# Nanobody variants against a heavy metal transport/detoxification protein

An arginine projects from a helix of the target, one turn from a glutamate and beside an exposed strand edge. This site belongs to a heavy metal transport/detoxification protein from Actinomycetes, and the binder is a 115-residue nanobody. All structures and binding changes here come from computational prediction, not measurement.

Target sequence, possibly one domain of the protein: MLSSTPRTFIGSTTFTVTGMTCGHCQRAVAEEISAVDGVESVTVDPASGTVTVTADRPVDRADIAAAVDEAGYALVP

Starting nanobody: QLQLVESGGGLVQAGGSMRLSCAASRNAFFSEQGWHRQAPGKQRELVAKIEGGRPYYADSVKGRFTISRDNTKNTVYLQMNSLKVEDTAVYYCAAVSADGLTIYWGQGTQVTVSS

Folding the sequences together gives this model.
Amino acid sequence: MLSSTPRTFIGSTTFTVTGMTCGHCQRAVAEEISAVDGVESVTVDPASGTVTVTADRPVDRADIAAAVDEAGYALVP
Amino acid sequence: QLQLVESGGGLVQAGGSMRLSCAASRNAFFSEQGWHRQAPGKQRELVAKIEGGRPYYADSVKGRFTISRDNTKNTVYLQMNSLKVEDTAVYYCAAVSADGLTIYWGQGTQVTVSS
């Protein structure tokens, strides 16, 4: 792998989301991420523009990126 | 580490009834609680929720499903009547924290409606 970051994760992983500055958009992002198989909980942090995803089964990071994109936003690399 | 645990799923004949329960692993106040479902090969969809004490239902289940909450047991219920084969899915309990920042999901319970 070219990346030092594993493709999947279990447990808590925090992602930074561009343009996530209002409560409604934070909720929309969290709801899309919640629909990814294996996601147990999603916590948004409005001050930092981040979401913390807790997975109880392996979740592909690409699926999180796709969920954020579906909500109309993008992950910060 | 709050967990939501669903119970009550299983196999039921079309036209029958089933009641799902969702209990939180510790006492907590939620701004929203509800049920979603996902059939094989389909996206997860909202079935019913309680927000601000008001129930809301997807059009596909209105008049057949009833959501309720027992505040003394920190448990939310979904009463499903007049079940159809199309209701076959994994049903997930969901809850939103009081501050609105965290969405919790249960692991899901299978509901299978046979003709």

Numbering runs sequentially along each chain, not by an antibody scheme. The binder's third recognition loop, CDR3, and the adjoining framework lie along the strand edge: Leu101, Ile103 and Trp105 form backbone hydrogen bonds with target Val44, Val42 and Glu40, respectively. In the first loop, CDR1, Glu32 forms a salt bridge with the target's arginine, Arg27. Framework Arg44 and Trp105 hydrogen-bond to target Ser34.

Each variant is made from, and compared with, the best design so far, called the incumbent.

## Threonine 102 to glutamine

Problem: Is the threonine 102 to glutamine variant a weaker or stronger partner for the target?

Solution: Weaker, the prediction says, so the starting design stays. Thr102 in CDR3 rests against target Thr43 and hydrogen-bonds to it. The variant has no reliable modelled placement, but glutamine may be too long for this contact.

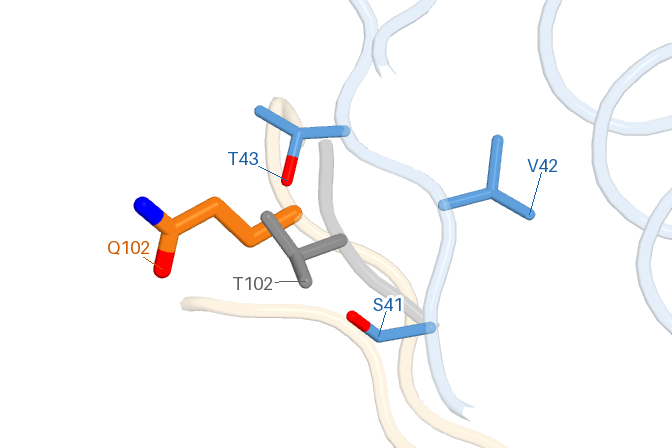
Threonine 102 to glutamine near target Ser41, Val42 and Thr43, with the old side chain gray, the new one orange and target residues blue. Each close-up shows one of several predicted models, with close polar atoms joined by dashes; a bond that most other predictions lack is treated as absent in the text.

## Isoleucine 103 to tryptophan

Problem: Does isoleucine 103 to tryptophan make the binder stick better?

Solution: Yes, predicted binding improves, and this variant becomes the incumbent. Ile103 touches Ala30 and Glu31 on the target helix. Tryptophan keeps the backbone bond and meets target Arg27, Ala30 and Val44, so its broad ring probably covers more surface between helix and strand.

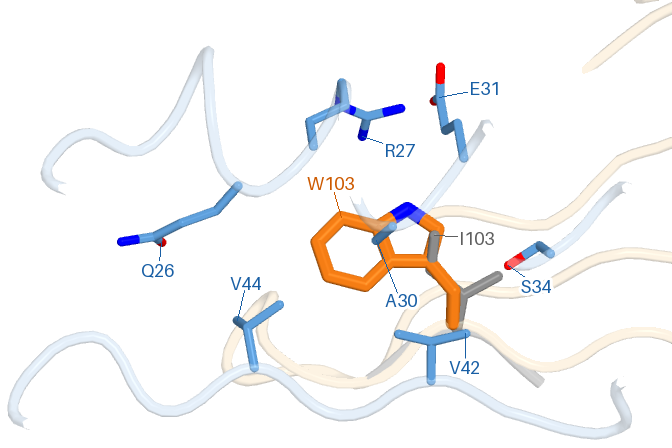
Isoleucine 103 to tryptophan among target Arg27, Ala30, Glu31, Val42 and Val44.

## Glutamate 32 to tyrosine, threonine 102 to phenylalanine

Problem: Is it true that glutamate 32 to tyrosine with threonine 102 to phenylalanine weakens binding?

Solution: Yes, predicted binding is far poorer, and the incumbent stays. The substitutions remove the charge that pairs with target Arg27 and the hydroxyl beside target Thr43. No dependable complex emerges, and the two effects cannot be separated.

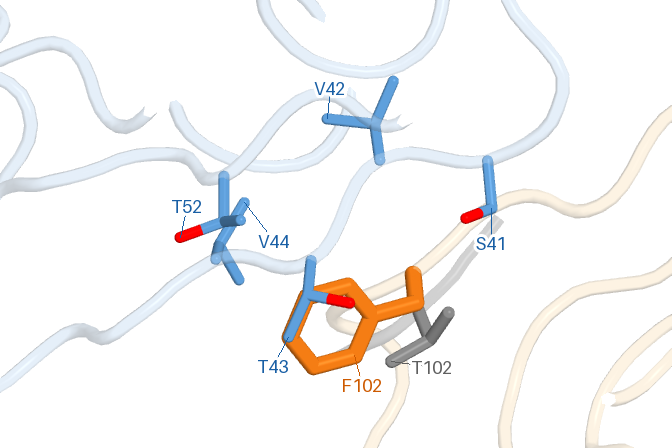
Threonine 102 to phenylalanine, overlaid on the earlier design's pose, near target Thr43 and Thr52.

## Leucine 101 to lysine, tyrosine 104 to histidine

Problem: Does the variant with leucine 101 to lysine and tyrosine 104 to histidine lose or gain affinity?

Solution: It loses predicted affinity and is set aside. Lys101 keeps the backbone bond but gives up leucine's packing against target Val44 and Pro46, while His104 touches target Ser41 as tyrosine does. Lost nonpolar contact is a plausible cause, though either substitution could contribute.

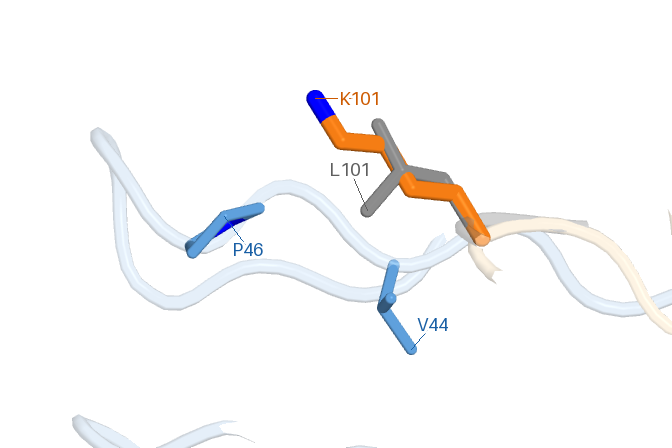
Leucine 101 to lysine beside target Val44 and Pro46.

## Leucine 101 to proline, threonine 102 to serine

Problem: Do leucine 101 to proline and threonine 102 to serine make a weaker or stronger partner?

Solution: Far weaker, by prediction, so neither is kept. The variant cannot be placed reliably. Proline lacks an amide hydrogen and restricts the backbone, which could disrupt pairing with target Val44, but its effect is not isolated here.

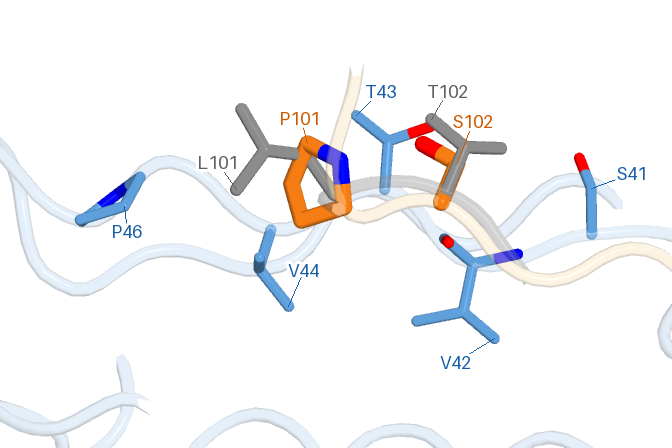
Leucine 101 to proline and threonine 102 to serine, overlaid on the earlier pose, near target Thr43, Val44 and Pro46.

## Leucine 101 to tyrosine

Problem: Does leucine 101 to tyrosine help the binder stick?

Solution: No, predicted binding worsens, and leucine stays. Tyrosine retains both the backbone bond and the packing against target Val44 and Pro46, so the contacts do not explain the loss.

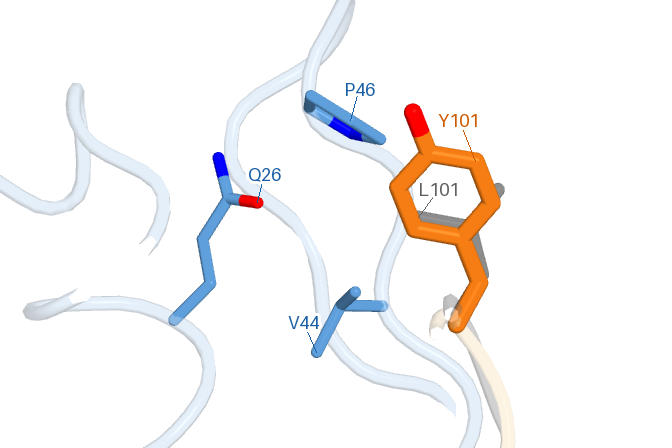
Leucine 101 to tyrosine beside target Gln26, Val44 and Pro46.

## Threonine 102 to serine

Problem: A colleague thinks the threonine 102 to serine variant binds more poorly. Is that so?

Solution: No, predicted binding is comparable, and the incumbent stays. Serine keeps the hydrogen bond to target Thr43 without the packing, and binder Leu101 and Trp103 stop resting on target Val44. The hydroxyl seems to matter more than threonine's methyl group.

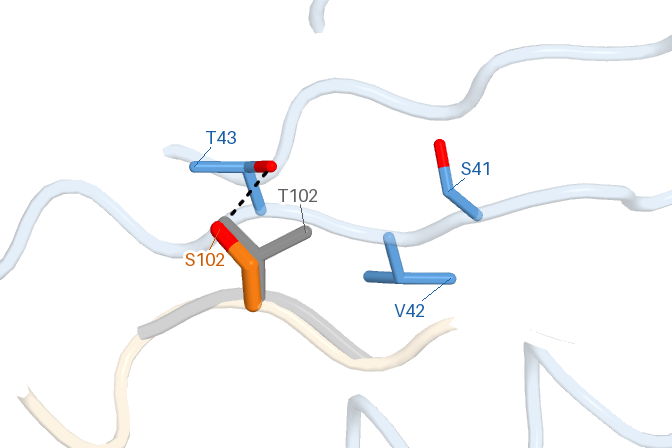
Threonine 102 to serine beside target Ser41, Val42 and Thr43.

## Glutamate 32 to arginine, threonine 102 to serine

Problem: Does combining glutamate 32 to arginine with threonine 102 to serine lose or gain affinity?

Solution: It gains predicted affinity, and both substitutions enter the incumbent. Glu32 pairs with target Arg27 but also lies near the negative target Glu31. Arg32 has no consistent partner, while Ser102 touches and hydrogen-bonds to target Thr43.

Nearby, binder Leu101 reaches target Gln26, binder Trp103 trades target Arg27 and Val44 for Glu31 and Ser34, and binder Lys49 no longer sits near the like charge of target Arg27. Since serine alone changes little, the gain probably depends on arginine, perhaps through reduced repulsion.

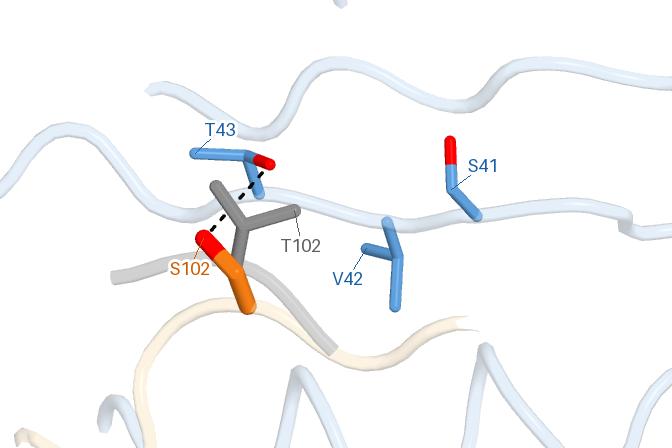
Threonine 102 to serine, one of the paired substitutions, near target Ser41, Val42 and Thr43.

## Leucine 101 to lysine

Problem: Does leucine 101 to lysine alone make a weaker or stronger partner?

Solution: Far weaker, according to the prediction, so leucine remains. In the incumbent it nestles against target Gln26, Arg27, Val44 and Pro46. The variant has no trustworthy bound arrangement, but a positive charge likely suits neither the nonpolar patch nor the nearby arginine.

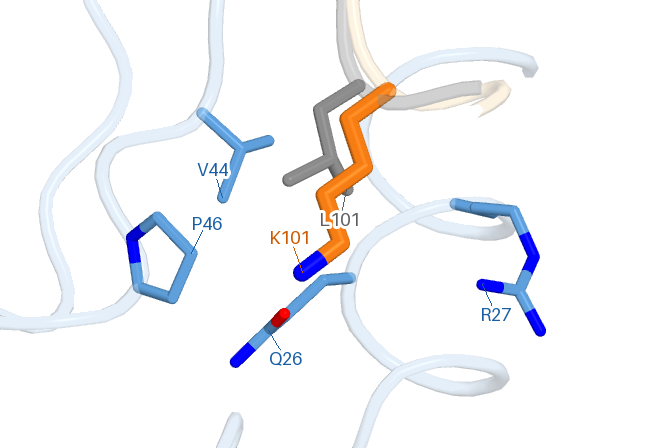
Leucine 101 to lysine, overlaid on the earlier pose, among target Gln26, Arg27, Val44 and Pro46.

## Tryptophan 103 to phenylalanine

Problem: Does tryptophan 103 to phenylalanine make the binder stick better?

Solution: Yes, modelled binding improves, giving a new incumbent. Both rings lie against target Ala30, Glu31, Ser34 and Val42 with the backbone bond intact. Binder Arg32 now forms a salt bridge with target Glu31, so the smaller ring may let that pair settle together.

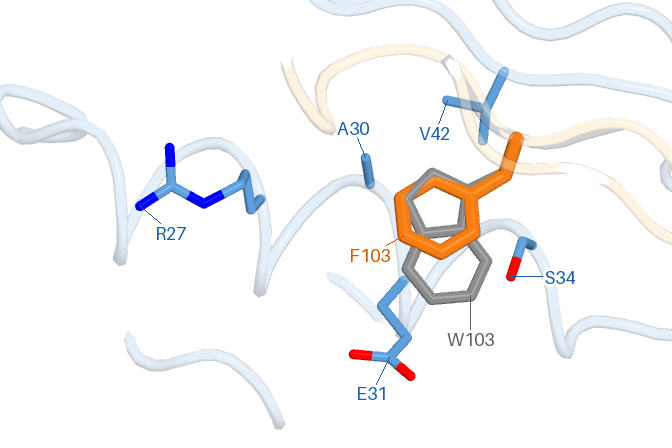
Tryptophan 103 to phenylalanine among target Ala30, Glu31, Ser34 and Val42.

## Glycine 100 to glutamate, tyrosine 104 to phenylalanine

Problem: Is it true that glycine 100 to glutamate with tyrosine 104 to phenylalanine gives a poorer binder?

Solution: No, computed binding is comparable, and neither is carried forward. Gly100 only grazes target Arg27, whereas Glu100 leans on it and forms a salt bridge, and binder Phe103 also reaches it. Phe104 keeps the contact with target Ser41. The added contacts bring no clear benefit, though opposing effects could cancel.

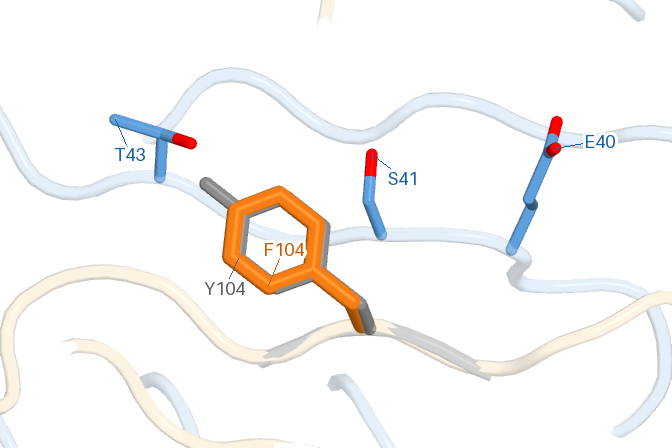
Tyrosine 104 to phenylalanine near target Glu40, Ser41 and Thr43.

## Serine 102 to isoleucine

Problem: Does the serine 102 to isoleucine variant lose or gain affinity?

Solution: It loses a great deal of predicted affinity, so serine stays. The modelled complex is uncertain, but isoleucine adds bulk and has no hydroxyl to offer target Thr43, which may explain the drop.

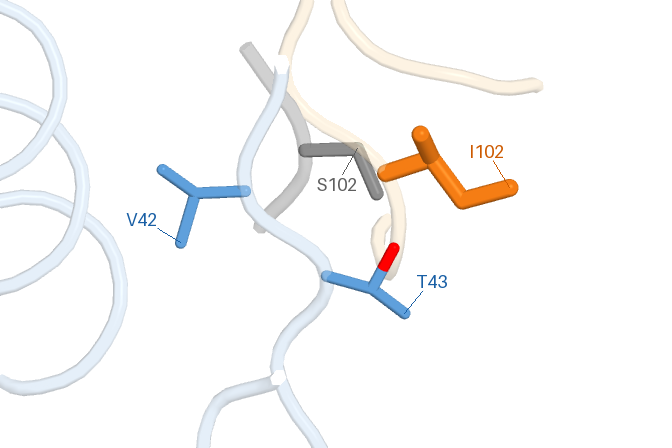
Serine 102 to isoleucine beside target Val42 and Thr43.

## Serine 102 to threonine, phenylalanine 103 to tyrosine

Problem: Do serine 102 to threonine and phenylalanine 103 to tyrosine make a weaker or stronger partner?

Solution: Far weaker, as modelled, and the incumbent holds. Thr102 still hydrogen-bonds to target Thr43. Tyr103 keeps its backbone bond but packs against target Arg27 and Ala30, leaving Glu31, Ser34 and Val42. Binder Arg32 comes near the positive target Arg27, and binder Trp105 loses its bond to target Ser34. Threonine and serine perform alike earlier, so suspicion falls on tyrosine's added hydroxyl, though it is not tested alone.

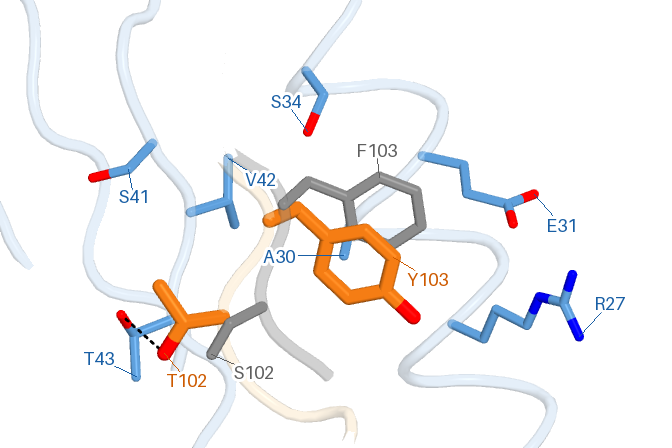
Serine 102 to threonine and phenylalanine 103 to tyrosine near target Arg27, Ala30, Val42 and Thr43.

## Serine 102 to tryptophan

Problem: Does serine 102 to tryptophan improve the binder's grip?

Solution: No, predicted binding is much worse, and serine remains. No convincing placement is found. The large ring probably cannot fit where serine's hydroxyl meets target Thr43.

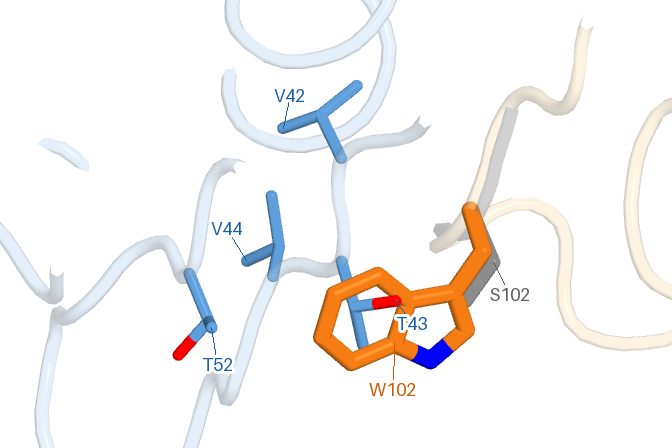
Serine 102 to tryptophan, overlaid on the earlier pose, near target Thr43, Val44 and Thr52.

## Phenylalanine 103 to methionine

Problem: Does the phenylalanine 103 to methionine variant bind more poorly, as a colleague thinks?

Solution: Yes, the prediction agrees, and phenylalanine stays. Methionine keeps the backbone bond and touches the same target residues, so contacts alone give no explanation. A flexible chain may fill this space less well than a rigid ring.

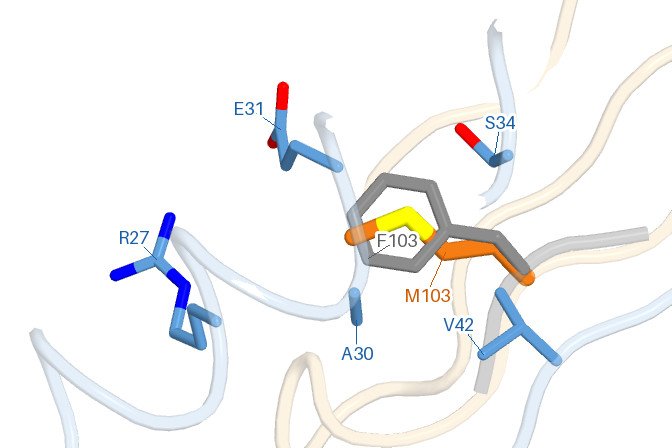
Phenylalanine 103 to methionine among target Ala30, Glu31, Ser34 and Val42.

## Tyrosine 104 to leucine

Problem: Does the tyrosine 104 to leucine variant lose or gain affinity?

Solution: It loses computed affinity, so tyrosine is retained. Tyr104 lies against target Ser41, while leucine merely brushes target Glu40 and Ser41. Binder Leu101 and Ser102 also lose some packing. Target Arg27 gains a salt bridge with binder Glu51 and contact with binder Phe103, but now lies near binder Arg32. A ring at 104 may help keep the loop seated.

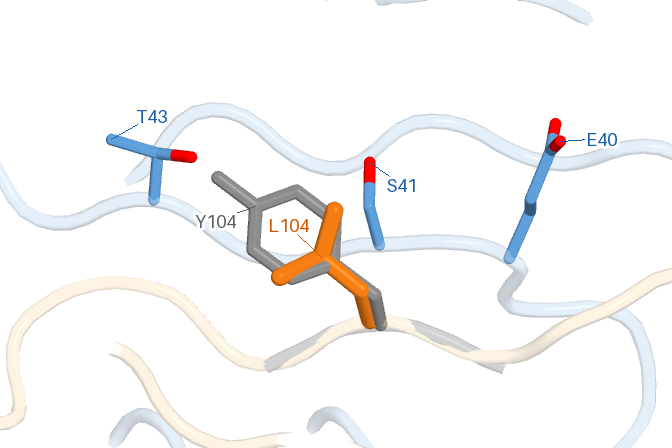
Tyrosine 104 to leucine near target Glu40, Ser41 and Thr43.

## Arginine 32 to histidine

Problem: Is the arginine 32 to histidine variant a weaker or stronger partner?

Solution: Weaker, by prediction, so arginine stays. Arg32 forms a salt bridge with target Glu31, whereas histidine finds no lasting partner, probably because it is shorter and mostly uncharged.

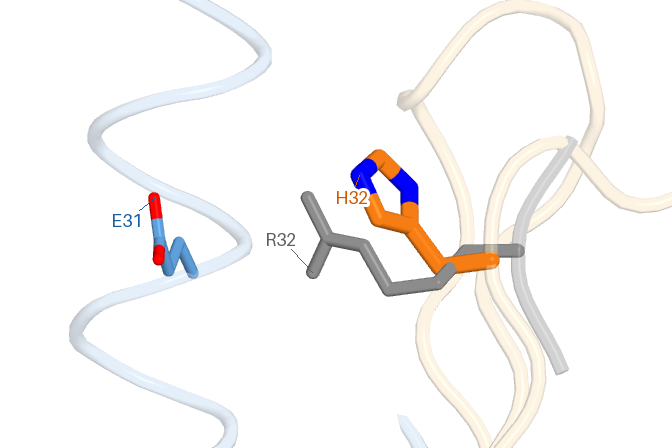
Arginine 32 to histidine near target Glu31.

## What this target wants from a binder

The best design overall is: QLQLVESGGGLVQAGGSMRLSCAASRNAFFSRQGWHRQAPGKQRELVAKIEGGRPYYADSVKGRFTISRDNTKNTVYLQMNSLKVEDTAVYYCAAVSADGLSFYWGQGTQVTVSS

It carries glutamate 32 to arginine, threonine 102 to serine and isoleucine 103 to phenylalanine. Its interface is confidently modelled, and its predicted binding is far better than the starting design's.

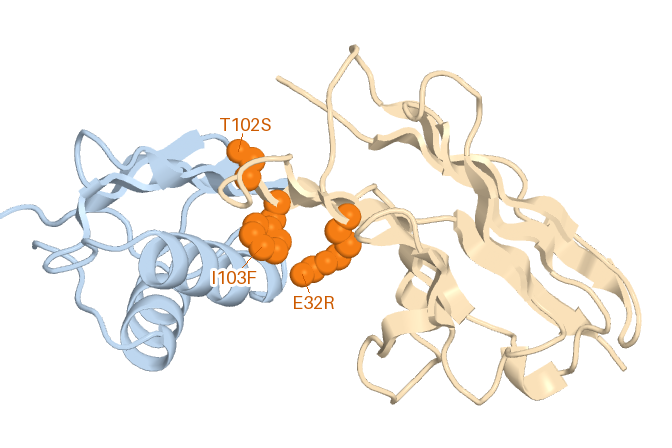
The final complex, with the target pale blue, the binder pale orange and side chains that differ from the start as orange spheres.

The predictions favor a binder whose backbone at 101, 103 and 105 pairs with the target's strand edge. Along that segment, they prefer leucine at 101 against target Val44 and Pro46, a small hydroxyl side chain at 102 for target Thr43, and phenylalanine at 103 between helix and strand. An aromatic ring such as tyrosine at 104 covers target Ser41, while Trp105, never varied, hydrogen-bonds to target Ser34. Arginine at 32 complements target Glu31.

The predictions disfavor lysine or tyrosine at 101, side chains larger than threonine at 102, methionine at 103, leucine at 104 and histidine at 32. Proline at 101 and tyrosine at 103 also look risky, although each appears only alongside another substitution.